Student: The target is a lytic polysaccharide monooxygenase from Morganella morganii.

Target sequence: MTSQNISRCCYVDFPLSYRRSSYDEKNAAAMCGSAQWEPQSIETFSGFPDGKFPPDGRLASGGIERFLPLDTPGDNWHQITVKPGTAMFTWKITAAHKTRNWRYYITRPDWQPGAPLTRASFEPEPFCSYDDKNQVPPQTVTHQCTIPERSGYQVIYGVWEIADTANSFYQVIDVRFD

Starting minibinder: MSLEEYEEILRAHGVKYARVFRENGRLYVIYQGKKAQLFLVYVEDILYLAFLDPEGDIRMVPVKI

The two are predicted to dock like this:
Amino acid sequence: MTSQNISRCCYVDFPLSYRRSSYDEKNAAAMCGSAQWEPQSIETFSGFPDGKFPPDGRLASGGIERFLPLDTPGDNWHQITVKPGTAMFTWKITAAHKTRNWRYYITRPDWQPGAPLTRASFEPEPFCSYDDKNQVPPQTVTHQCTIPERSGYQVIYGVWEIADTANSFYQVIDVRFD
Amino acid sequence: MSLEEYEEILRAHGVKYARVFRENGRLYVIYQGKKAQLFLVYVEDILYLAFLDPEGDIRMVPVKI
Repeated sequence: MTSQNISRCCYVDFPLSYRRSSYDEKNAAAMCGSAQWEPQSIETFSGFPDGKFPPDGRLASGGIERFLPLDTPGDNWHQITVKPGTAMFTWKITAAHKTRNWRYYITRPDWQPGAPLTRASFEPEPFCSYDDKNQVPPQTVTHQCTIPERSGYQVIYGVWEIADTANSFYQVIDVRFD
Repeated sequence: MSLEEYEEILRAHGVKYARVFRENGRLYVIYQGKKAQLFLVYVEDILYLAFLDPEGDIRMVPVKI
């Protein structure tokens, strides 16, 4: 299974549809910068949600200078249509690390669509988590989760917390509920 | 900005004898015999060089233009 390009600025190999969304490459270069080519590299210090990192307003980029375009507020991001209930989240791992856990957060129902992403934007508890007990994952990781009820444009925030560094990898996933 | 400029910024803020290099598209620093990833990170609209020092603390050094 290929990496899930359901995060911002990635090409999508969507599990429920073999048809990839058309992605306007002209807008991708302007909106995505380096994340267009290395979305798997969005890594900075662990700390979501209780710590300082990633900074509020920088949740998508991790605060990393070359990824800053990902933090642009608004509703111009490609939004993947989803439904509440069972969903599969897949990570393609380019460099495997001993892993503490994987966590998935979703914006609160009252998040103003397109507003900057802060800790206050998200439910404080993940809707899905997997404890890897400091093991090294396989190169493809797939998690079954239950997506909560929502409507309209929402954001899912994936956190891959590393055991043998003080870092995490972060992915913002723009979604639309019918 | 060059690697030498990063080293000068680090030195000016007390991170002496640090060697900065690129490897596989990432920045690293060797400081006091330990290799750590070096991040260019914005916090409150200030750009920092940041790394985990050998004592386990996050060192943050502002980048000045």

All the structures and effects on binding here are presumably reasonable guesses by a structure prediction model, and none is a measurement.

What happens with the binder substitutions E44D and I65Q?

Tutor: This variant is predicted to bind better. Both positions lie in loops, and neither keeps a lasting hold on the target before or after, so the contacts don't explain the gain. The pair is carried forward, making this variant the incumbent, the best design so far.

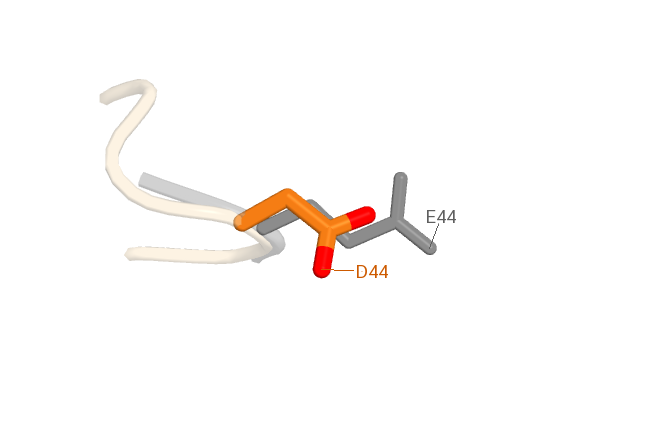
The E44D site, with the old side chain gray and the new one orange; target residues, blue in these close-ups, are too distant to appear. Dashes in these pictures mark polar contacts in a single prediction; only those that persist from model to model count as bonds in the text.

Student: What about V41I with I58K?

Tutor: They are expected to hurt, so the incumbent stays. On binder strand 3, V41 rests against target F53, G63 and I64, and the longer isoleucine loses I64. On strand 5, lysine still reaches target F45 and F53, as I58 does, but brings a charge to an aromatic patch. Either could be responsible.

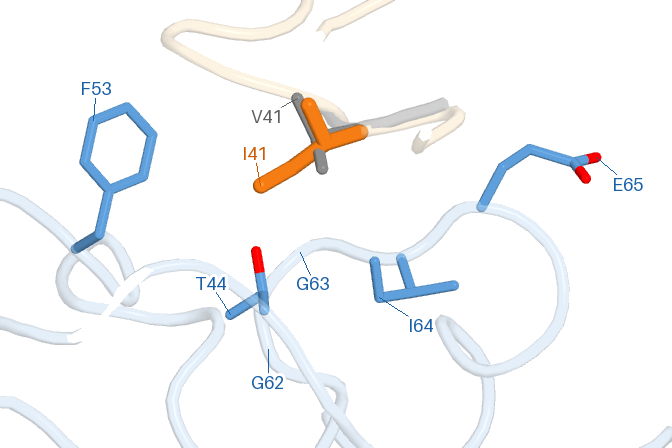
V41I beside target F53, G63 and I64.

Student: And F39L, L40E and L47Q together?

Tutor: Binding is predicted to be about the same, and they are not kept. Binder F39, on strand 3, nestles among target E43, T44, F45, I64 and N167; leucine retains only T44 and F45. Position 40 loses its backbone hydrogen bond to target E65, and glutamine at 47, on strand 4, only grazes that residue.

Other contacts shift too. Binder V41 and A50 lose some packing, and V43 trades target F53 for P55. Meanwhile, binder Y42 gains a hydrogen bond to target E65, and binder D44 a backbone one to target R58, which may offset the losses.

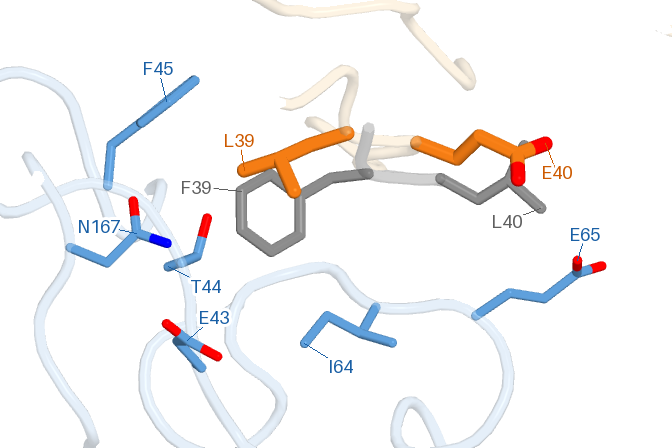
F39L and L40E with target E43, T44, F45, I64, E65 and N167.

Student: How does Y42V fare?

Tutor: It is expected to be a stronger binder and becomes the incumbent. Like tyrosine, valine at this strand 3 position makes a backbone hydrogen bond with target G63 and lies against target E65 and L68. Binder V41 even loses target I64, so added contacts aren't the explanation. Valine's branched side chain favors strand geometry and may steady the backbone where it meets the target.

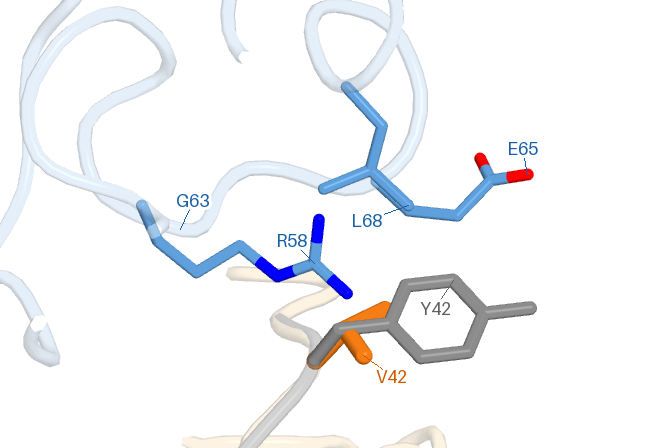
Y42V near target R58, G63, E65 and L68.

Student: What do F39Y and V43L do?

Tutor: They are predicted to hurt a great deal and are dropped. Tyrosine forms a hydrogen bond with target N167 and keeps T44 and F45, but gives up E43 and I64. Further along strand 3, position 43 moves from target F53 to P55. The new polar bond apparently cannot repay the lost packing, though neither substitution can be blamed individually.

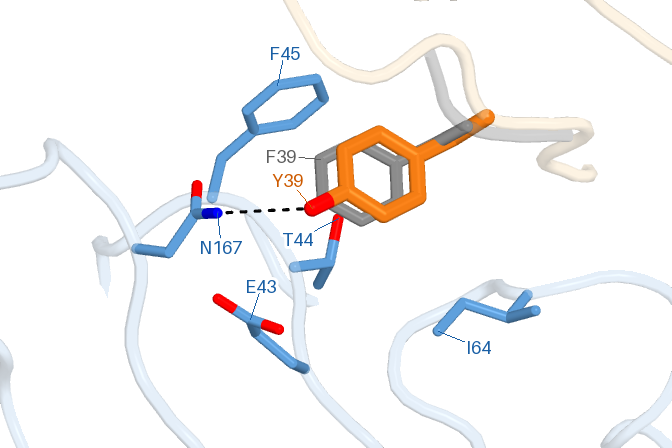
F39Y among target E43, T44, F45, I64 and N167.

Student: Suppose the binder has D45I and I58V?

Tutor: Predicted binding is far worse. Binder D45, in a loop, forms a salt bridge with target R58 that isoleucine cannot make. The shorter valine at 58 touches target F45 but not F53, and binder V43 also loses F53. Binder D44 gains a backbone hydrogen bond to target R58, seemingly too little to compensate. The incumbent stands.

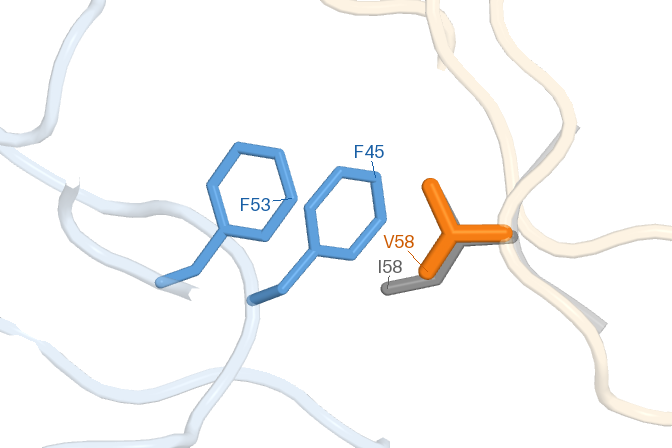
I58V next to target F45 and F53.

Student: How about L40V, V42E and I46T?

Tutor: That is expected to be a weaker binder, and it is set aside. Valine at 40 keeps the backbone bond to target E65 and adds packing there, while binder V41 regains target I64. Position 46 stays off the interface. Glutamate at 42 keeps target G63 and L68, loses E65 and forms a salt bridge with R58. However, binder D45 loses its own bridge to that arginine, so the new acid may merely displace the old one.

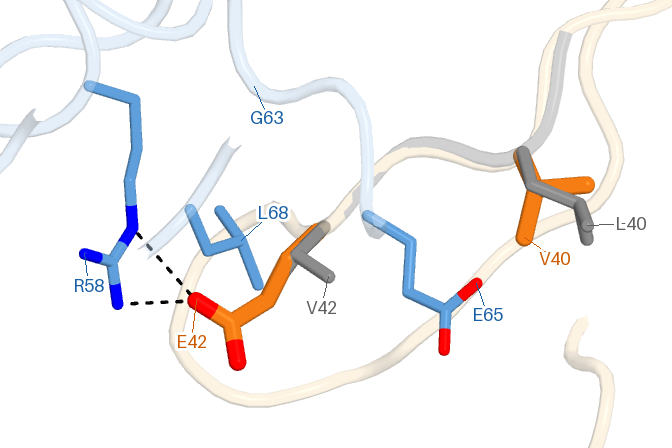
V42E and L40V with target R58, G63, E65 and L68.

Student: What comes of F39T, F51I and I58M?

Tutor: The variant is predicted to bind much worse and is discarded. It has no reliable placement on the target, so I can only reason from the old contacts. Binder F39, I58 and, marginally, F51 on strand 4 all meet target F45. Changing them together, especially shrinking F39 to a small polar residue, may dismantle that cluster.

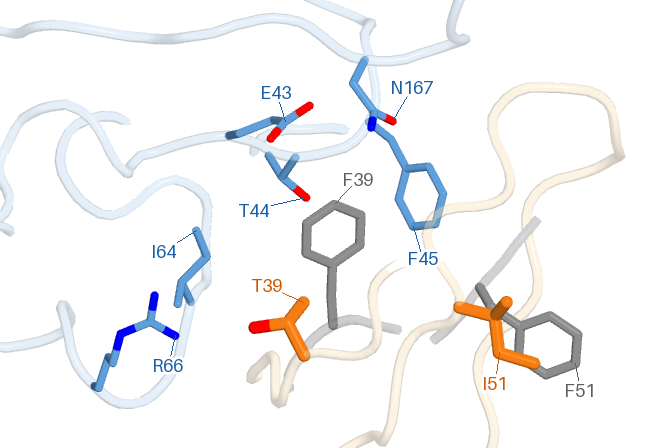
F39T and F51I with target E43, T44, F45, I64, R66 and N167.

Student: And F39M alone?

Tutor: It is expected to hurt badly, again leaving the binding arrangement uncertain, so F39 stays. Methionine is hydrophobic, but its flexible chain may fill the space between target F45, I64 and N167 less well than a flat ring. Leucine is tolerated in an earlier combination, so shape may matter more than aromaticity itself.

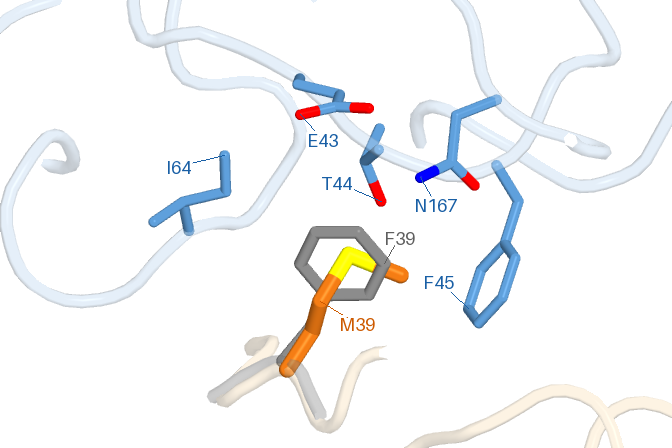
F39M at target E43, T44, F45, I64 and N167.

Student: What is the outcome for V43I with A50K?

Tutor: A much weaker binder is expected, with no dependable model of the complex. In the incumbent, which remains, V43 touches target F53 and A50, on strand 4, touches target F45. Both substitutions add bulk, and lysine adds charge, so crowding against those rings is plausible.

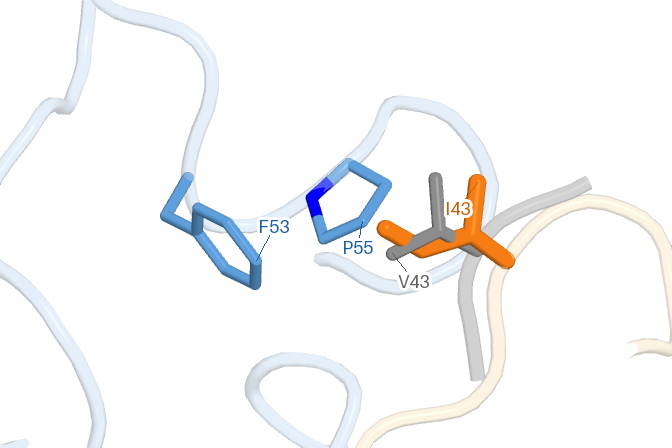
V43I near target F53 and P55, with the variant overlaid on the earlier design's pose.

Student: And R26K, F39Y and D45L?

Tutor: They are predicted to bind far worse, and none is kept. The prediction settles on no trustworthy arrangement. Binder R26, on strand 2, normally forms a salt bridge with target E43; lysine preserves the charge but has less reach. Leucine at 45 cannot pair with target R58, and tyrosine adds a hydroxyl to the closely packed position 39. Their separate effects are unknown.

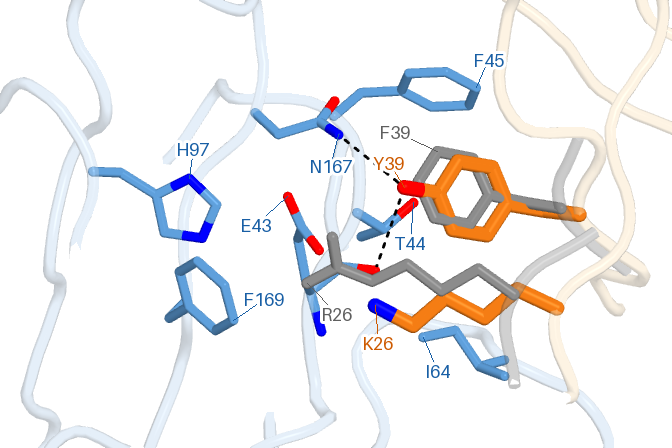
F39Y and R26K with target E43, T44, F45, I64, H97, N167 and F169.

Student: Where do L40F and I58M lead?

Tutor: They are expected to hurt severely, and the incumbent holds. The docking is too uncertain to read. A bulky ring at 40 might disturb the backbone bond to target E65, or methionine might fit target F45 and F53 less snugly than the branched isoleucine.

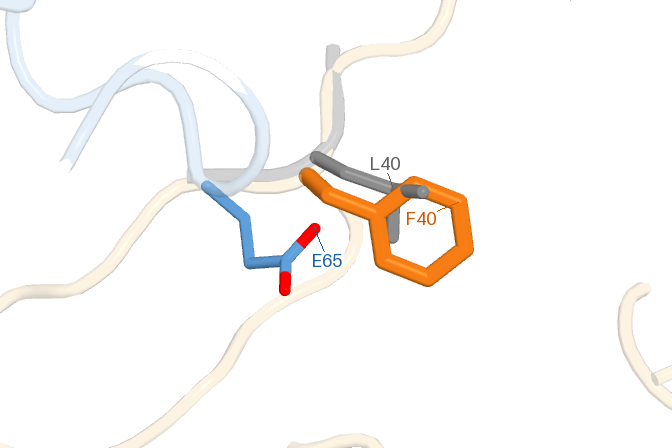
L40F beside target E65.

Student: What does I58K do by itself?

Tutor: It is predicted to bind much worse and is rejected. Lysine still lies against target F45 and F53, so touching the same residues is not enough. The likely cost is a flexible, charged side chain on a hydrophobic surface. The earlier variant pairing it with V41I suffers less, but that one also has Y42, so V41I cannot be credited with a rescue.

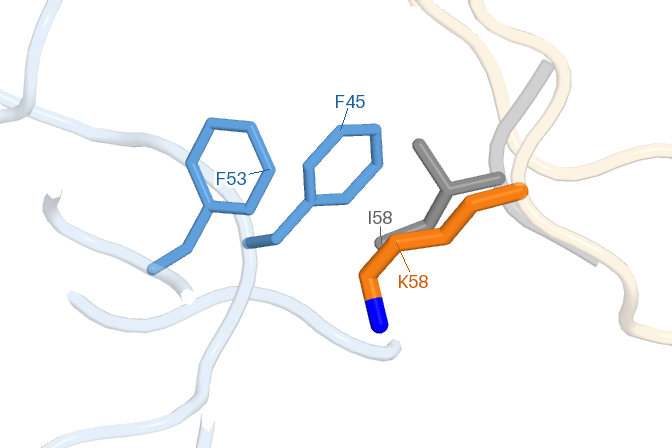
I58K alongside target F45 and F53.

Student: How do F39P and V42N turn out?

Tutor: This is expected to be a far weaker binder, and it is not adopted. It docks differently, with proline against target T72 and asparagine just brushing target Q112. Proline lacks a backbone NH and asparagine is a poor strand former, so they may disrupt strand 3, which normally bonds to target G63 and E65.

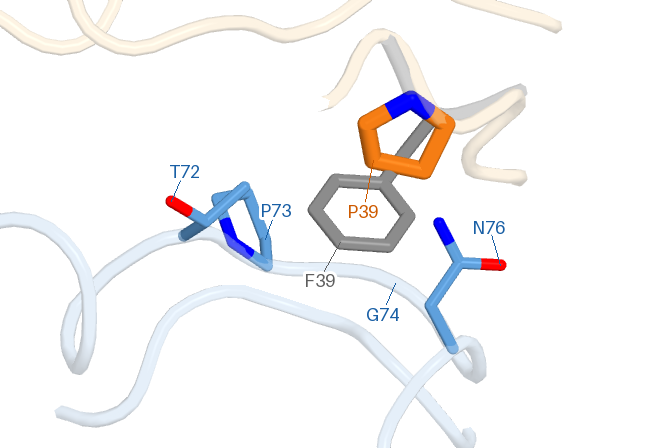
F39P near target T72, P73, G74 and N76, with the old binder overlaid on the new pose.

Student: What about L40M, F51N and I58E?

Tutor: Predicted binding is much worse, with no convincing placement, so the incumbent continues. Binder F51 and I58 border target F45, and making them polar or charged probably strips hydrophobic cover from that ring. Methionine's effect at 40, by target E65, cannot be separated out.

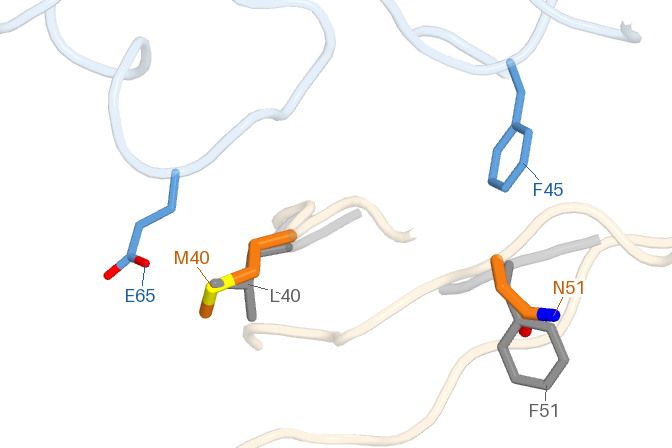
L40M and F51N with target F45 and E65.

Student: And Y6K, F21V and M60L?

Tutor: They are expected to help, and all are carried into a new incumbent. Positions 6, in helix 1, and 21, on strand 1, have no persistent contact with the target either way. On strand 5, leucine sits against target F53 as methionine does. Elsewhere, binder Q37 gains a hydrogen bond to target N167, L40 adds packing against target E65, and V41 recovers target I64. The binder may be seated more closely, but no single substitution earns the credit.

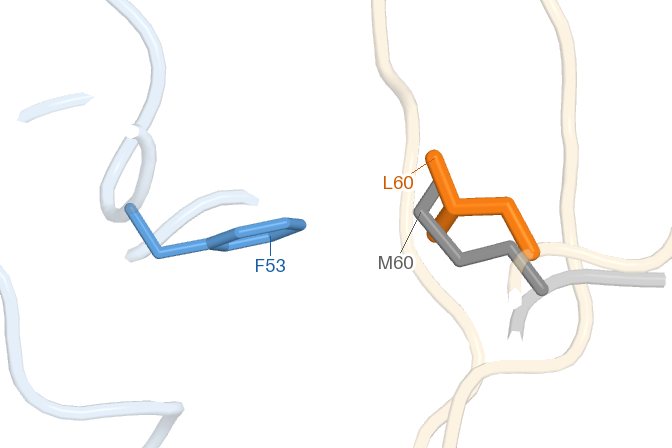
M60L next to target F53.

Student: Does L47I change anything?

Tutor: It is expected to make little difference, so L47 stays. Leucine leans on target E65, whereas isoleucine only skims it, and binder V41 loses target I64. As with the earlier glutamine, close packing at 47 seems dispensable.

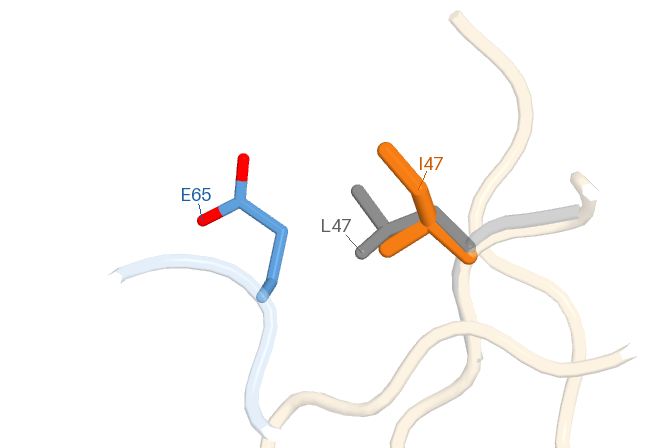
L47I near target E65.

Student: And I58N?

Tutor: It is predicted to bind far worse and is not kept. Asparagine still meets target F45 but loses F53. Being short and polar, it probably cannot cover both rings as isoleucine does.

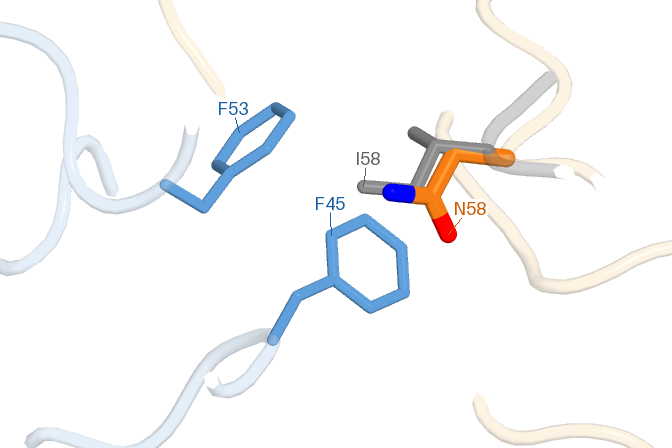
I58N with target F45 and F53.

Student: Which design is best overall?

Tutor: The one carrying Y6K, F21V, Y42V, E44D, M60L and I65Q. It is predicted to bind far better than the start, and its interface is modelled with confidence.

Final sequence: MSLEEKEEILRAHGVKYARVVRENGRLYVIYQGKKAQLFLVVVDDILYLAFLDPEGDIRLVPVKQ

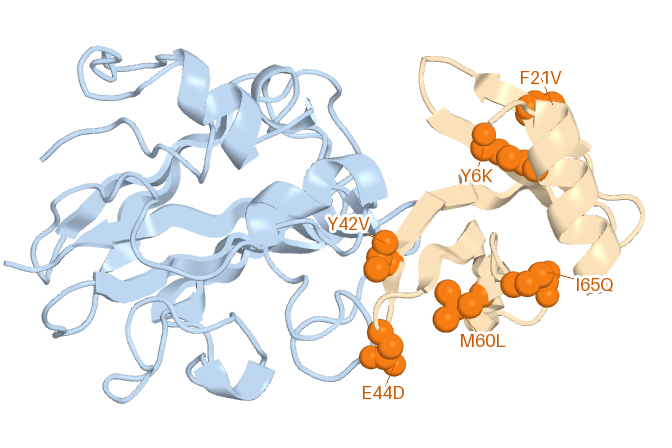
The whole final complex, with the target pale blue, the binder pale orange and side chains that differ from the start as orange spheres.

Student: So what does this target want from a binder?

Tutor: The predictions favor a strand whose backbone bonds to target G63 and E65 through binder positions 42 and 40, with valine preferred over tyrosine at 42. Beside it, they favor well-fitted hydrophobic side chains around target F45, F53 and I64: phenylalanine at 39, isoleucine at 58, valines at 41 and 43, alanine at 50 and leucine at 60. The evidence is clearest for 39 and 58, where single substitutions are expected to hurt greatly.

Around that core, the best model pairs binder R26 with target E43, binder D45 with target R58, and binder Q37 with target N167, while position 47 appears forgiving. The predictions argue against charged or polar residues at 58 and methionine at 39. Less directly, they discourage extra bulk at 43 and 50, losing the acid at 45, and strand-breaking residues along strand 3.